Shaping a minibinder for a DUF971 protein

The surface this binder covers is an exposed strand near the target's N-terminus, where charged side chains alternate with hydrophobic ones, together with a patch beside it. The target is a DUF971 domain-containing protein from Myxococcia, and the binder has 67 residues.

Target sequence: MSDKQATEVRLDRDNGRVLITWDDESRLQYYLDDLRNQCPCASCQGHSPGEVEPPQVKGALLMNIAEVGNYALKFTWSDGHDTGIYTWSYLAKIGQPVIA

Starting binder: SLNIIIKRESSNRFLIYFEIDGDDYYSFFKNISEEQVQEMIDYILSKGLSPEEFRKELKKYARKARQ

Backbone model:
């Protein structure tokens, strides 16, 4: 699998989603609660023996988006959480197609 | 009327942020110097484009910066 290259990230506040446009002109959408709840960091994924899944966040808002190296985005959330590193390949995996 | 913020991510990587109609846009540039980013932004702004046209024009430069 080759890495897609993102050209634009849009925060669509009215619909509570992030939209990523890729260099093949495809677009994926990520509703904010889903994106926050799919945070890949160890704490959010509950990577301890016997741990249940992390609590579901509702009402997540984005405070900042930053690029990490050439390979990922870091989101800063309204609850102060900023430890998740979302690789472009992960974002491509979890995104939903935009129909329209 | 566009408010454009240039964020330096490293010596050769930049994030261009702007807002159109309440939405935030983040455009990513790699393998480019700060001087080149400034010149690019200044050039695009000199065209007097609407915000949406600015966004589309900027996307063309993001593709070229990938070479």
């Amino acid at each position: 699998m080759s890495d897609k290259q993102a050209t634009e990230v849009r925060l669509d506040r009215d619909n509570g989603r992030v939209l990523i446009t890729w260099d093949d002109e495809s677009r994926l959408q990520y509703y904010l609660d889903d994106l926050r709840n799919q945070c890949p960091c160890a704490s959010c994924q509950g990577h301890s023996p016997g741990e249940v899944e992390p609590p579901q966040v509702k009402g997540a808002l984005l405070m900042n988006i930053a690029e990490v190296g050439n390979y990922a985005l870091k989101f800063t959330w309204s609850d102060g959480h900023d430890t998740g590193i979302y690789t472009w390949s992960y974002l491509a995996k979890i995104g939903q197609p935009v129909i329209a | 009327s566009l408010n454009i913020i240039i964020k330096r991510e490293s010596s050769n990587r930049f994030l261009i942020y702007f807002e159109i109609d309440g939405d935030d846009y983040y455009s990513f540039f790699k393998n480019i110097s700060e001087e080149q980013v400034q010149e690019m932004i200044d050039y695009i702004l000199s065209k007097g484009l609407s915000p949406e046209e600015f966004r589309k024009e900027l996307k063309k430069y993001a593709r070229k910066a990938r070479q």

The binder's third strand pairs with target V9 and L11 through backbone hydrogen bonds, and its second helix lies alongside. Every structure and outcome here is a computer prediction, with nothing measured. Mutations are always in the binder, and each variant is built on and compared with the current lead, initially the starting design.

Q: If the current lead acquires Y to F at position 26 and F to S at position 28, which way would binding move?

A: Downward, the model predicts. On the third strand, binder F26 keeps the tyrosine's contacts with target V9 and I65 and adds L73. Binder S28 hydrogen-bonds to target E67 but gives up the ring's packing against V9, E67, L73 and W88. Uncovering that largely hydrophobic patch is the likelier cost, though the mutations are not separated.

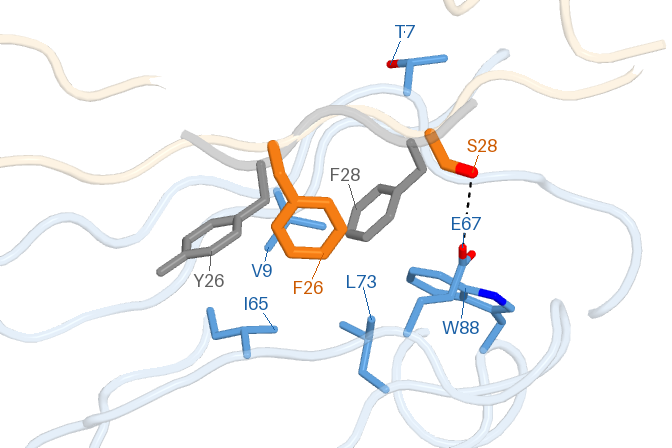
Y to F at position 26 and F to S at position 28 near target V9, I65, E67 and W88, with old side chains gray, new ones orange and target residues blue. Only one of the repeated predictions is pictured each time, with dashes for its possible hydrogen bonds; some don't hold up in repeat predictions, and the text doesn't count them.

Q: Does D to I at position 23 make a better, worse or equivalent binder?

A: A worse one, as modelled. At the start of the third strand, binder D23 forms a salt bridge with target R10 and a hydrogen bond to the backbone of target R13. Isoleucine can do neither and just rests against target D12. Those polar links seem worth more here than relief from the like charge of D12.

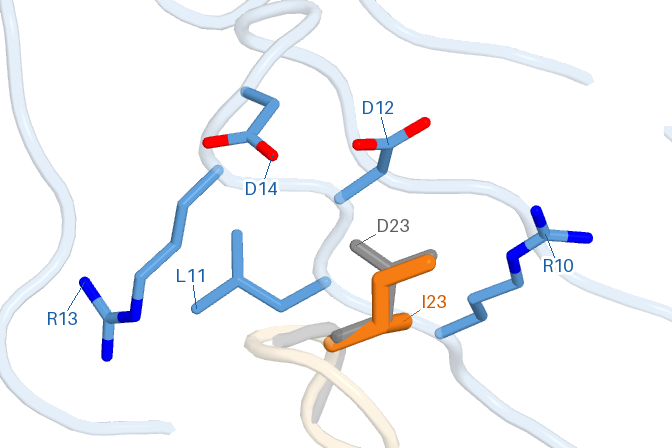
D to I at position 23, beside target R10, D12 and R13.

Q: Is the effect on affinity positive, negative or null for E to P at position 9, Y to F at position 25 and R to Y at position 55?

A: Negative, by prediction. Binder F25 lacks the hydroxyl that bonded to target R10, and on the second helix Y55 replaces a salt bridge to target E8 with a hydrogen bond. Position 9 hardly reaches the target either way, but proline may strain the first strand. Any of these could contribute.

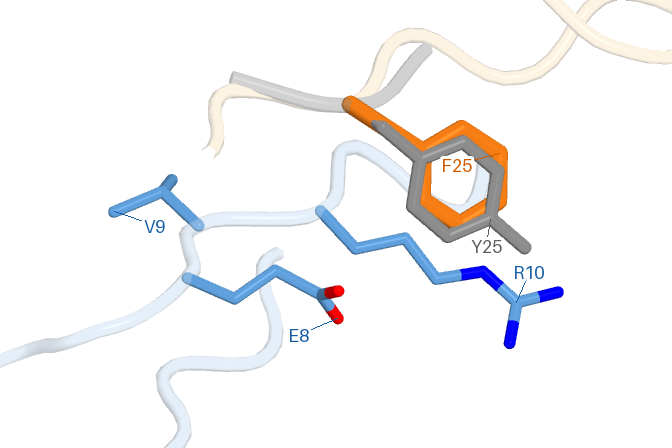
Y to F at position 25, beside target E8, V9 and R10.

Q: Which label fits Y to L at position 25, Y to I at position 26 and F to Y at position 28: beneficial, detrimental or neutral?

A: Strongly detrimental in the model, which finds no reliable binding arrangement. The original rings cover target E8, R10, V9, I65 and W88, so altering them together plausibly undermines the core of the interface.

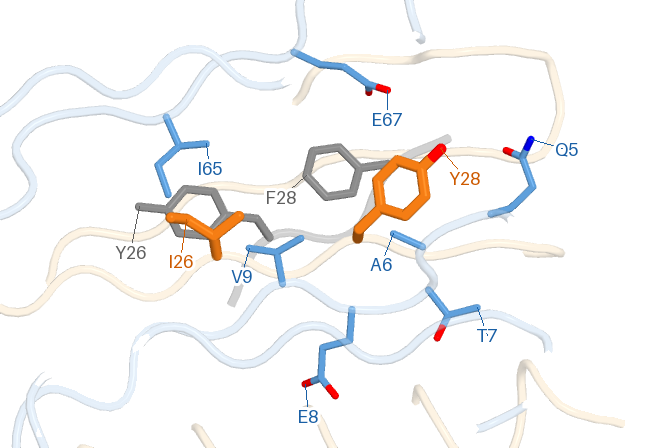
F to Y at position 28 and Y to I at position 26, near target V9, I65 and E67.

Q: What is the verdict on D to V at position 24?

A: Unfavourable; predicted binding goes down. Binder V24 keeps the backbone pairing with target L11 and packs against it, but loses the salt bridge to target R13. This position appears to need its negative charge.

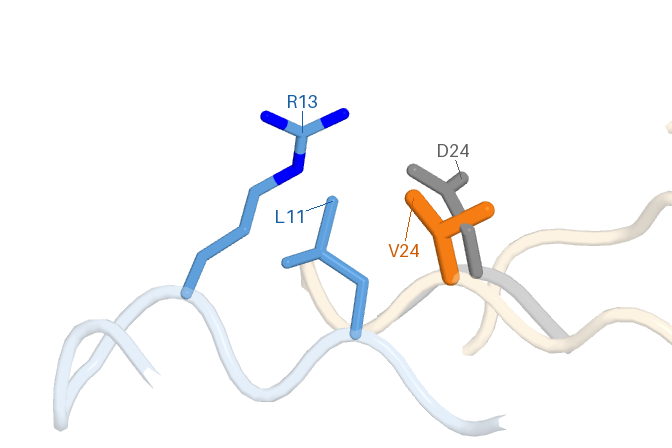
D to V at position 24, beside target L11 and R13.

Q: Suppose the current lead takes K to L at position 59. Where does binding go?

A: Most likely upward. On the second helix, binder K59 only grazes target E8 and T21, whereas leucine settles against target T7. The backbone of binder G22 also gains a hydrogen bond to target R13. A compact nonpolar group probably fits here better than a flexible, charged one. This variant becomes the current lead.

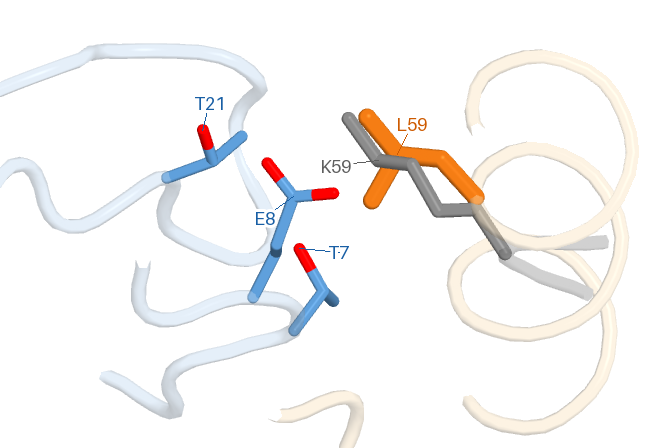
K to L at position 59, near target T7, E8 and T21.

Q: Better, worse or equivalent: Y to F at position 26 with S to I at position 27?

A: Better, the prediction says. Binder F26 preserves the contacts with target V9 and I65. Binder I27 exchanges serine's hydrogen bond to the target T7 backbone for packing on target E8, and binder L59 shifts from T7 to E8 too. Isoleucine suits strands and may help cover the glutamate's carbon chain, though neither mutation is tested alone. Both are carried forward.

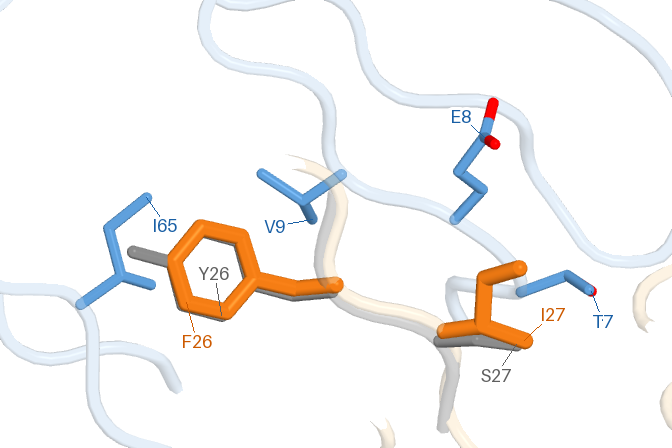
Y to F at position 26 and S to I at position 27, near target T7, E8, V9 and I65.

Q: Is A to L at position 62 positive, negative or null for affinity?

A: The computed effect is negative. On the second helix, alanine merely brushes target T7. Leucine packs against it, while binder R66 loses its hydrogen bond to the target A6 backbone. The larger side chain may crowd this spot.

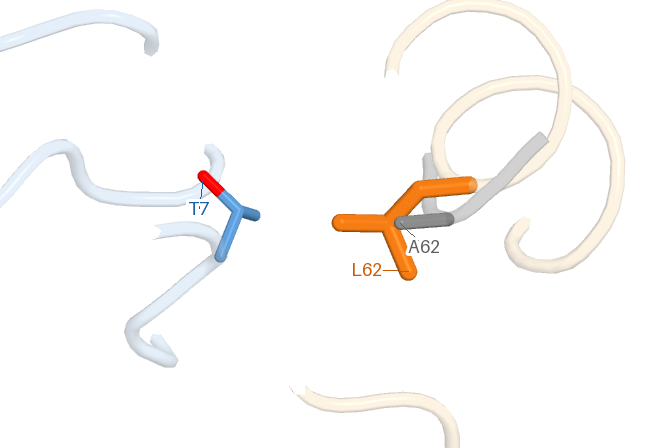
A to L at position 62, beside target T7.

Q: Beneficial, detrimental or neutral: F to N at position 28, L to F at position 59 and A to L at position 62?

A: Severely detrimental by prediction, with no trustworthy complex. The variant removes the ring covering target V9, L73 and W88, adds bulk beside target E8, and repeats the leucine that fared poorly alone. Their shares cannot be separated.

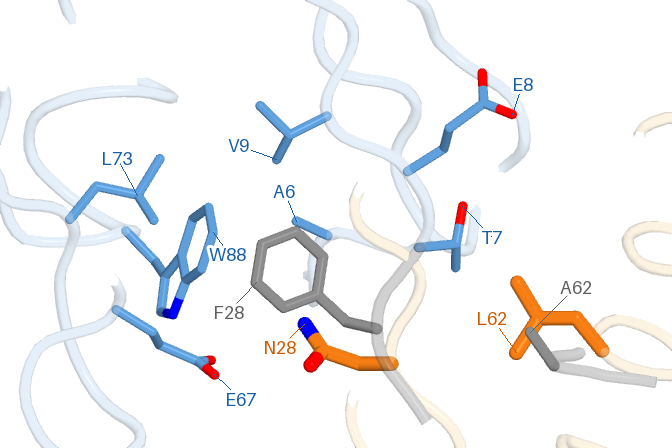
F to N at position 28 and A to L at position 62, near target T7, V9, L73 and W88.

Q: How would you judge R to L at position 66?

A: Neutral; modelled binding is about flat. At the end of the second helix, binder R66 bonds to the target A6 backbone and forms a salt bridge with target D23. Leucine instead leans on target Q5, and binder L59 regains target T7. The arginine's links appear replaceable.

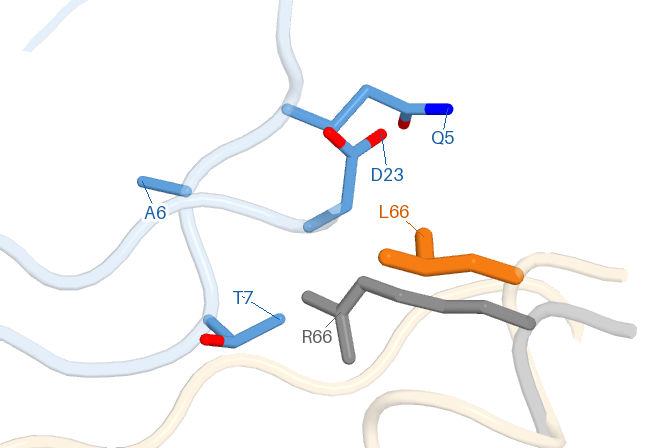
R to L at position 66, near target Q5, A6 and D23.

Q: Which way would binding move with D to I at position 23, D to E at position 24 and R to A at position 66?

A: Probably nowhere. Binder I23 loses the salt bridge to target R10, A66 has no lasting contact, and E24 keeps the salt bridge to target R13. The isoleucine was costly alone in an earlier lead, and the contacts do not explain the flat result here.

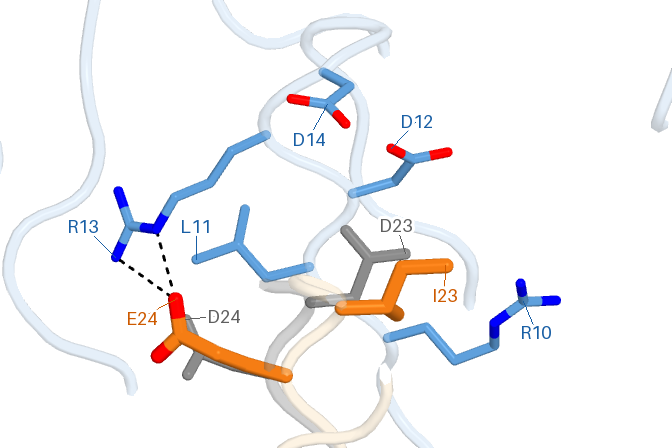
D to E at position 24 and D to I at position 23, near target R10, L11, D12 and R13.

Q: Is the binder better, worse or equivalent with G to A at position 22?

A: Equivalent, as computed. This loop residue bonds to target R13 through its backbone, which alanine does just as glycine did.

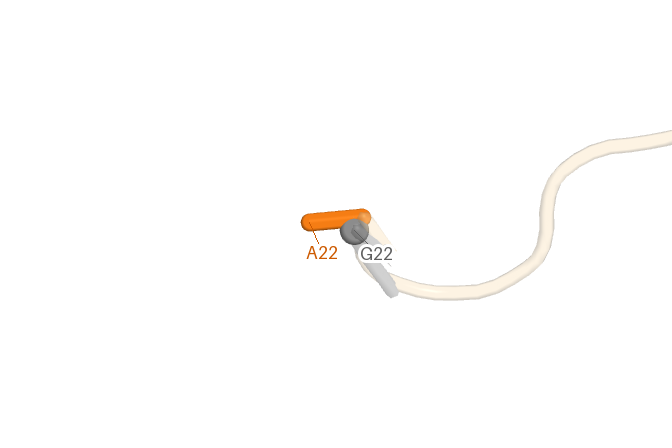
G to A at position 22, with no target residue near enough to be drawn.

Q: Is the effect of E to F at position 9 positive, negative or null?

A: Null, the model suggests. On the first strand, binder E9 sits near the like charge of target E67. Phenylalanine removes that pairing and packs on E67, yet brings no clear gain, so the repulsion is probably mild.

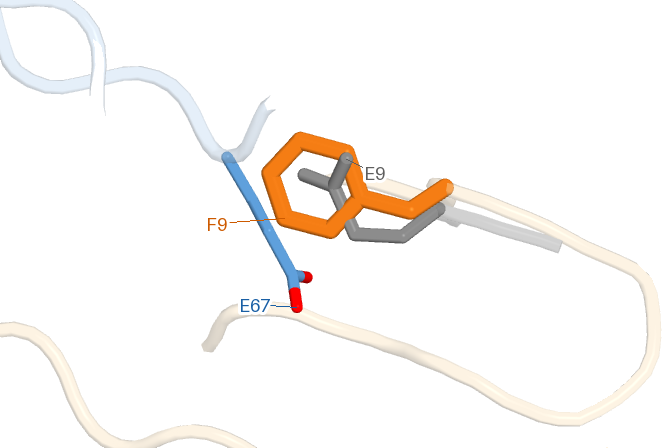
E to F at position 9, beside target E67.

Q: Choose beneficial, detrimental or neutral for L to M at position 15, D to E at position 24 and K to T at position 30.

A: Beneficial, by prediction. Binder E24 keeps the contacts with target L11 and R13, and position 15, on the second strand, has no stable target contact before or after. Binder T30 drops lysine's hydrogen bond to target Q5, and binder R66 loses its salt bridge to target D23. These contacts do not account for the gain. All three mutations enter the current lead.

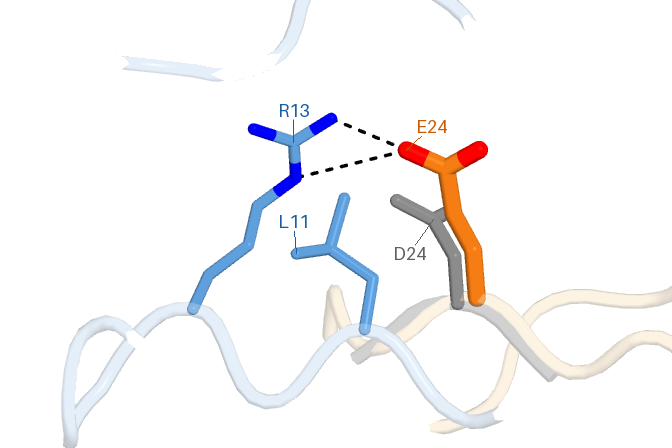
D to E at position 24, beside target L11 and R13.

Q: What verdict does A to L at position 65 get?

A: Neutral; expected binding hardly changes. Neither side chain makes lasting contact with the target from this spot on the second helix.

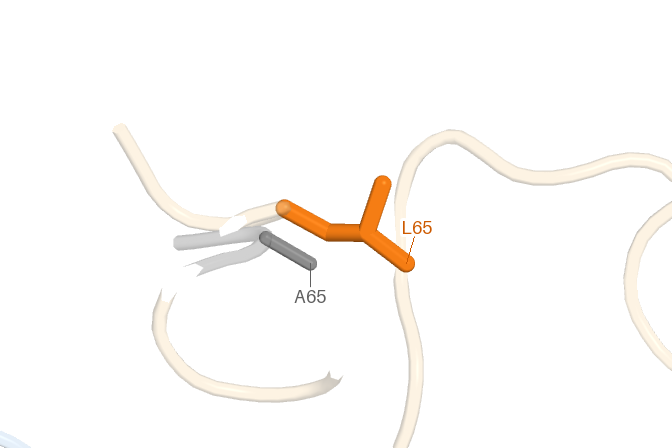
A to L at position 65, with no target residue in drawing range.

Q: Where would binding go with Y to F at position 25, I to M at position 27 and R to S at position 55?

A: Sharply downward, the model predicts. Binder M27 still packs on target E8, but F25 cannot hydrogen-bond to target R10 and S55 abandons the salt bridge to E8. An earlier variant lacking these same links also fell, suggesting that at least one matters.

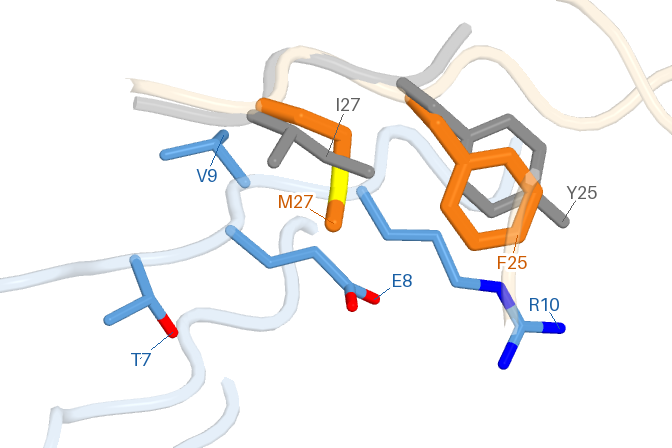
Y to F at position 25 and I to M at position 27, near target E8 and R10.

Q: Better, worse or equivalent: D to S at position 23, F to G at position 26 and F to L at position 28?

A: Far worse as modelled, with no dependable placement on the target. The variant removes the acid facing target R10 and the rings over target V9. Glycine also tends to destabilize strands, so both packing and pairing may suffer.

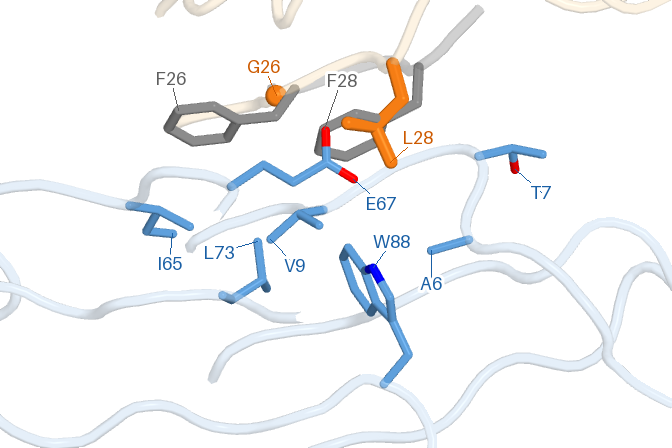
F to L at position 28 and F to G at position 26, near target V9, I65 and W88.

Q: Positive, negative or null: D to W at position 23, E to W at position 24 and I to H at position 27?

A: Negative, by computation. Binder W23 spreads across target R10, L11, D12, R17 and L19, and binder H27 hydrogen-bonds to target E8. However, the salt bridges to target R10 and R13 vanish, the binder shifts, and its Y25 loses the hydrogen bond to R10. Broader contact apparently cannot replace matched charges.

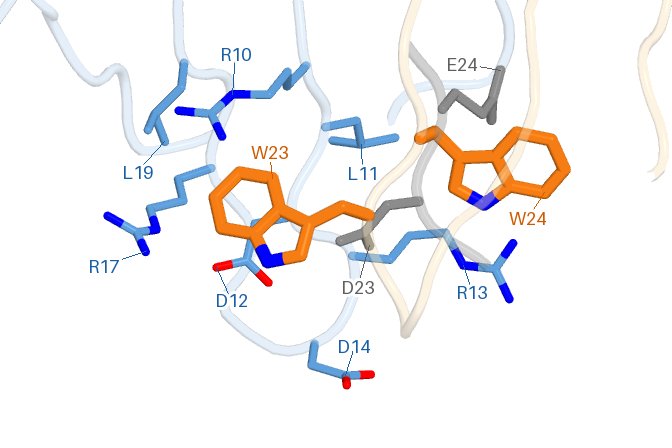
D to W at position 23 and E to W at position 24, near target R10, D12, R13, R17 and L19.

Q: Is E to L at position 9 with D to I at position 23 beneficial, detrimental or neutral?

A: Detrimental, the model predicts. Binder L9 packs on target E67, much as the neutral phenylalanine did. Binder I23 loses its links to target R10 and the R13 backbone, and binder Y25 again stops bonding to R10. Position 23 is the likelier cause.

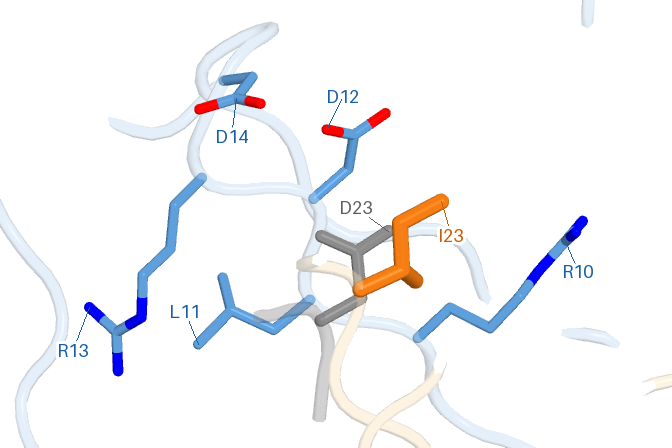
D to I at position 23, beside target R10, D12 and R13.

The best design overall carries K to L at position 59, Y to F at position 26, S to I at position 27, L to M at position 15, D to E at position 24 and K to T at position 30. It is predicted to bind far better than the start, with a confidently modelled interface.

Final binder: SLNIIIKRESSNRFMIYFEIDGDEYFIFFTNISEEQVQEMIDYILSKGLSPEEFRKELLKYARKARQ

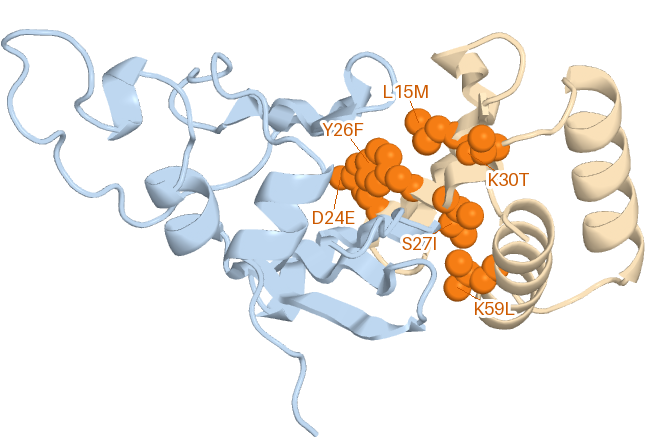
The final complex, with the target pale blue, the binder pale orange and side chains that differ from the start as orange spheres.

For this target, the predictions favor a binder strand paired along target T7, V9 and L11, with phenylalanines at binder positions 26 and 28 covering target V9, I65 and W88. They favor an acid at position 24 for target R13 and, less consistently, aspartate at position 23 for target R10. The best design also keeps binder Y25 bonded to target R10 and surrounds target E8 with binder I27, L59 and R55, although only the leucine's benefit is isolated.

Binder positions 9, 22, 65 and 66 tolerate the single substitutions tried. The predictions argue against leucine at position 62, against trading the acids for hydrophobic bulk, and against losing Y25 and R55 together. Every variant that replaces binder F28 also fares worse, though always alongside other mutations.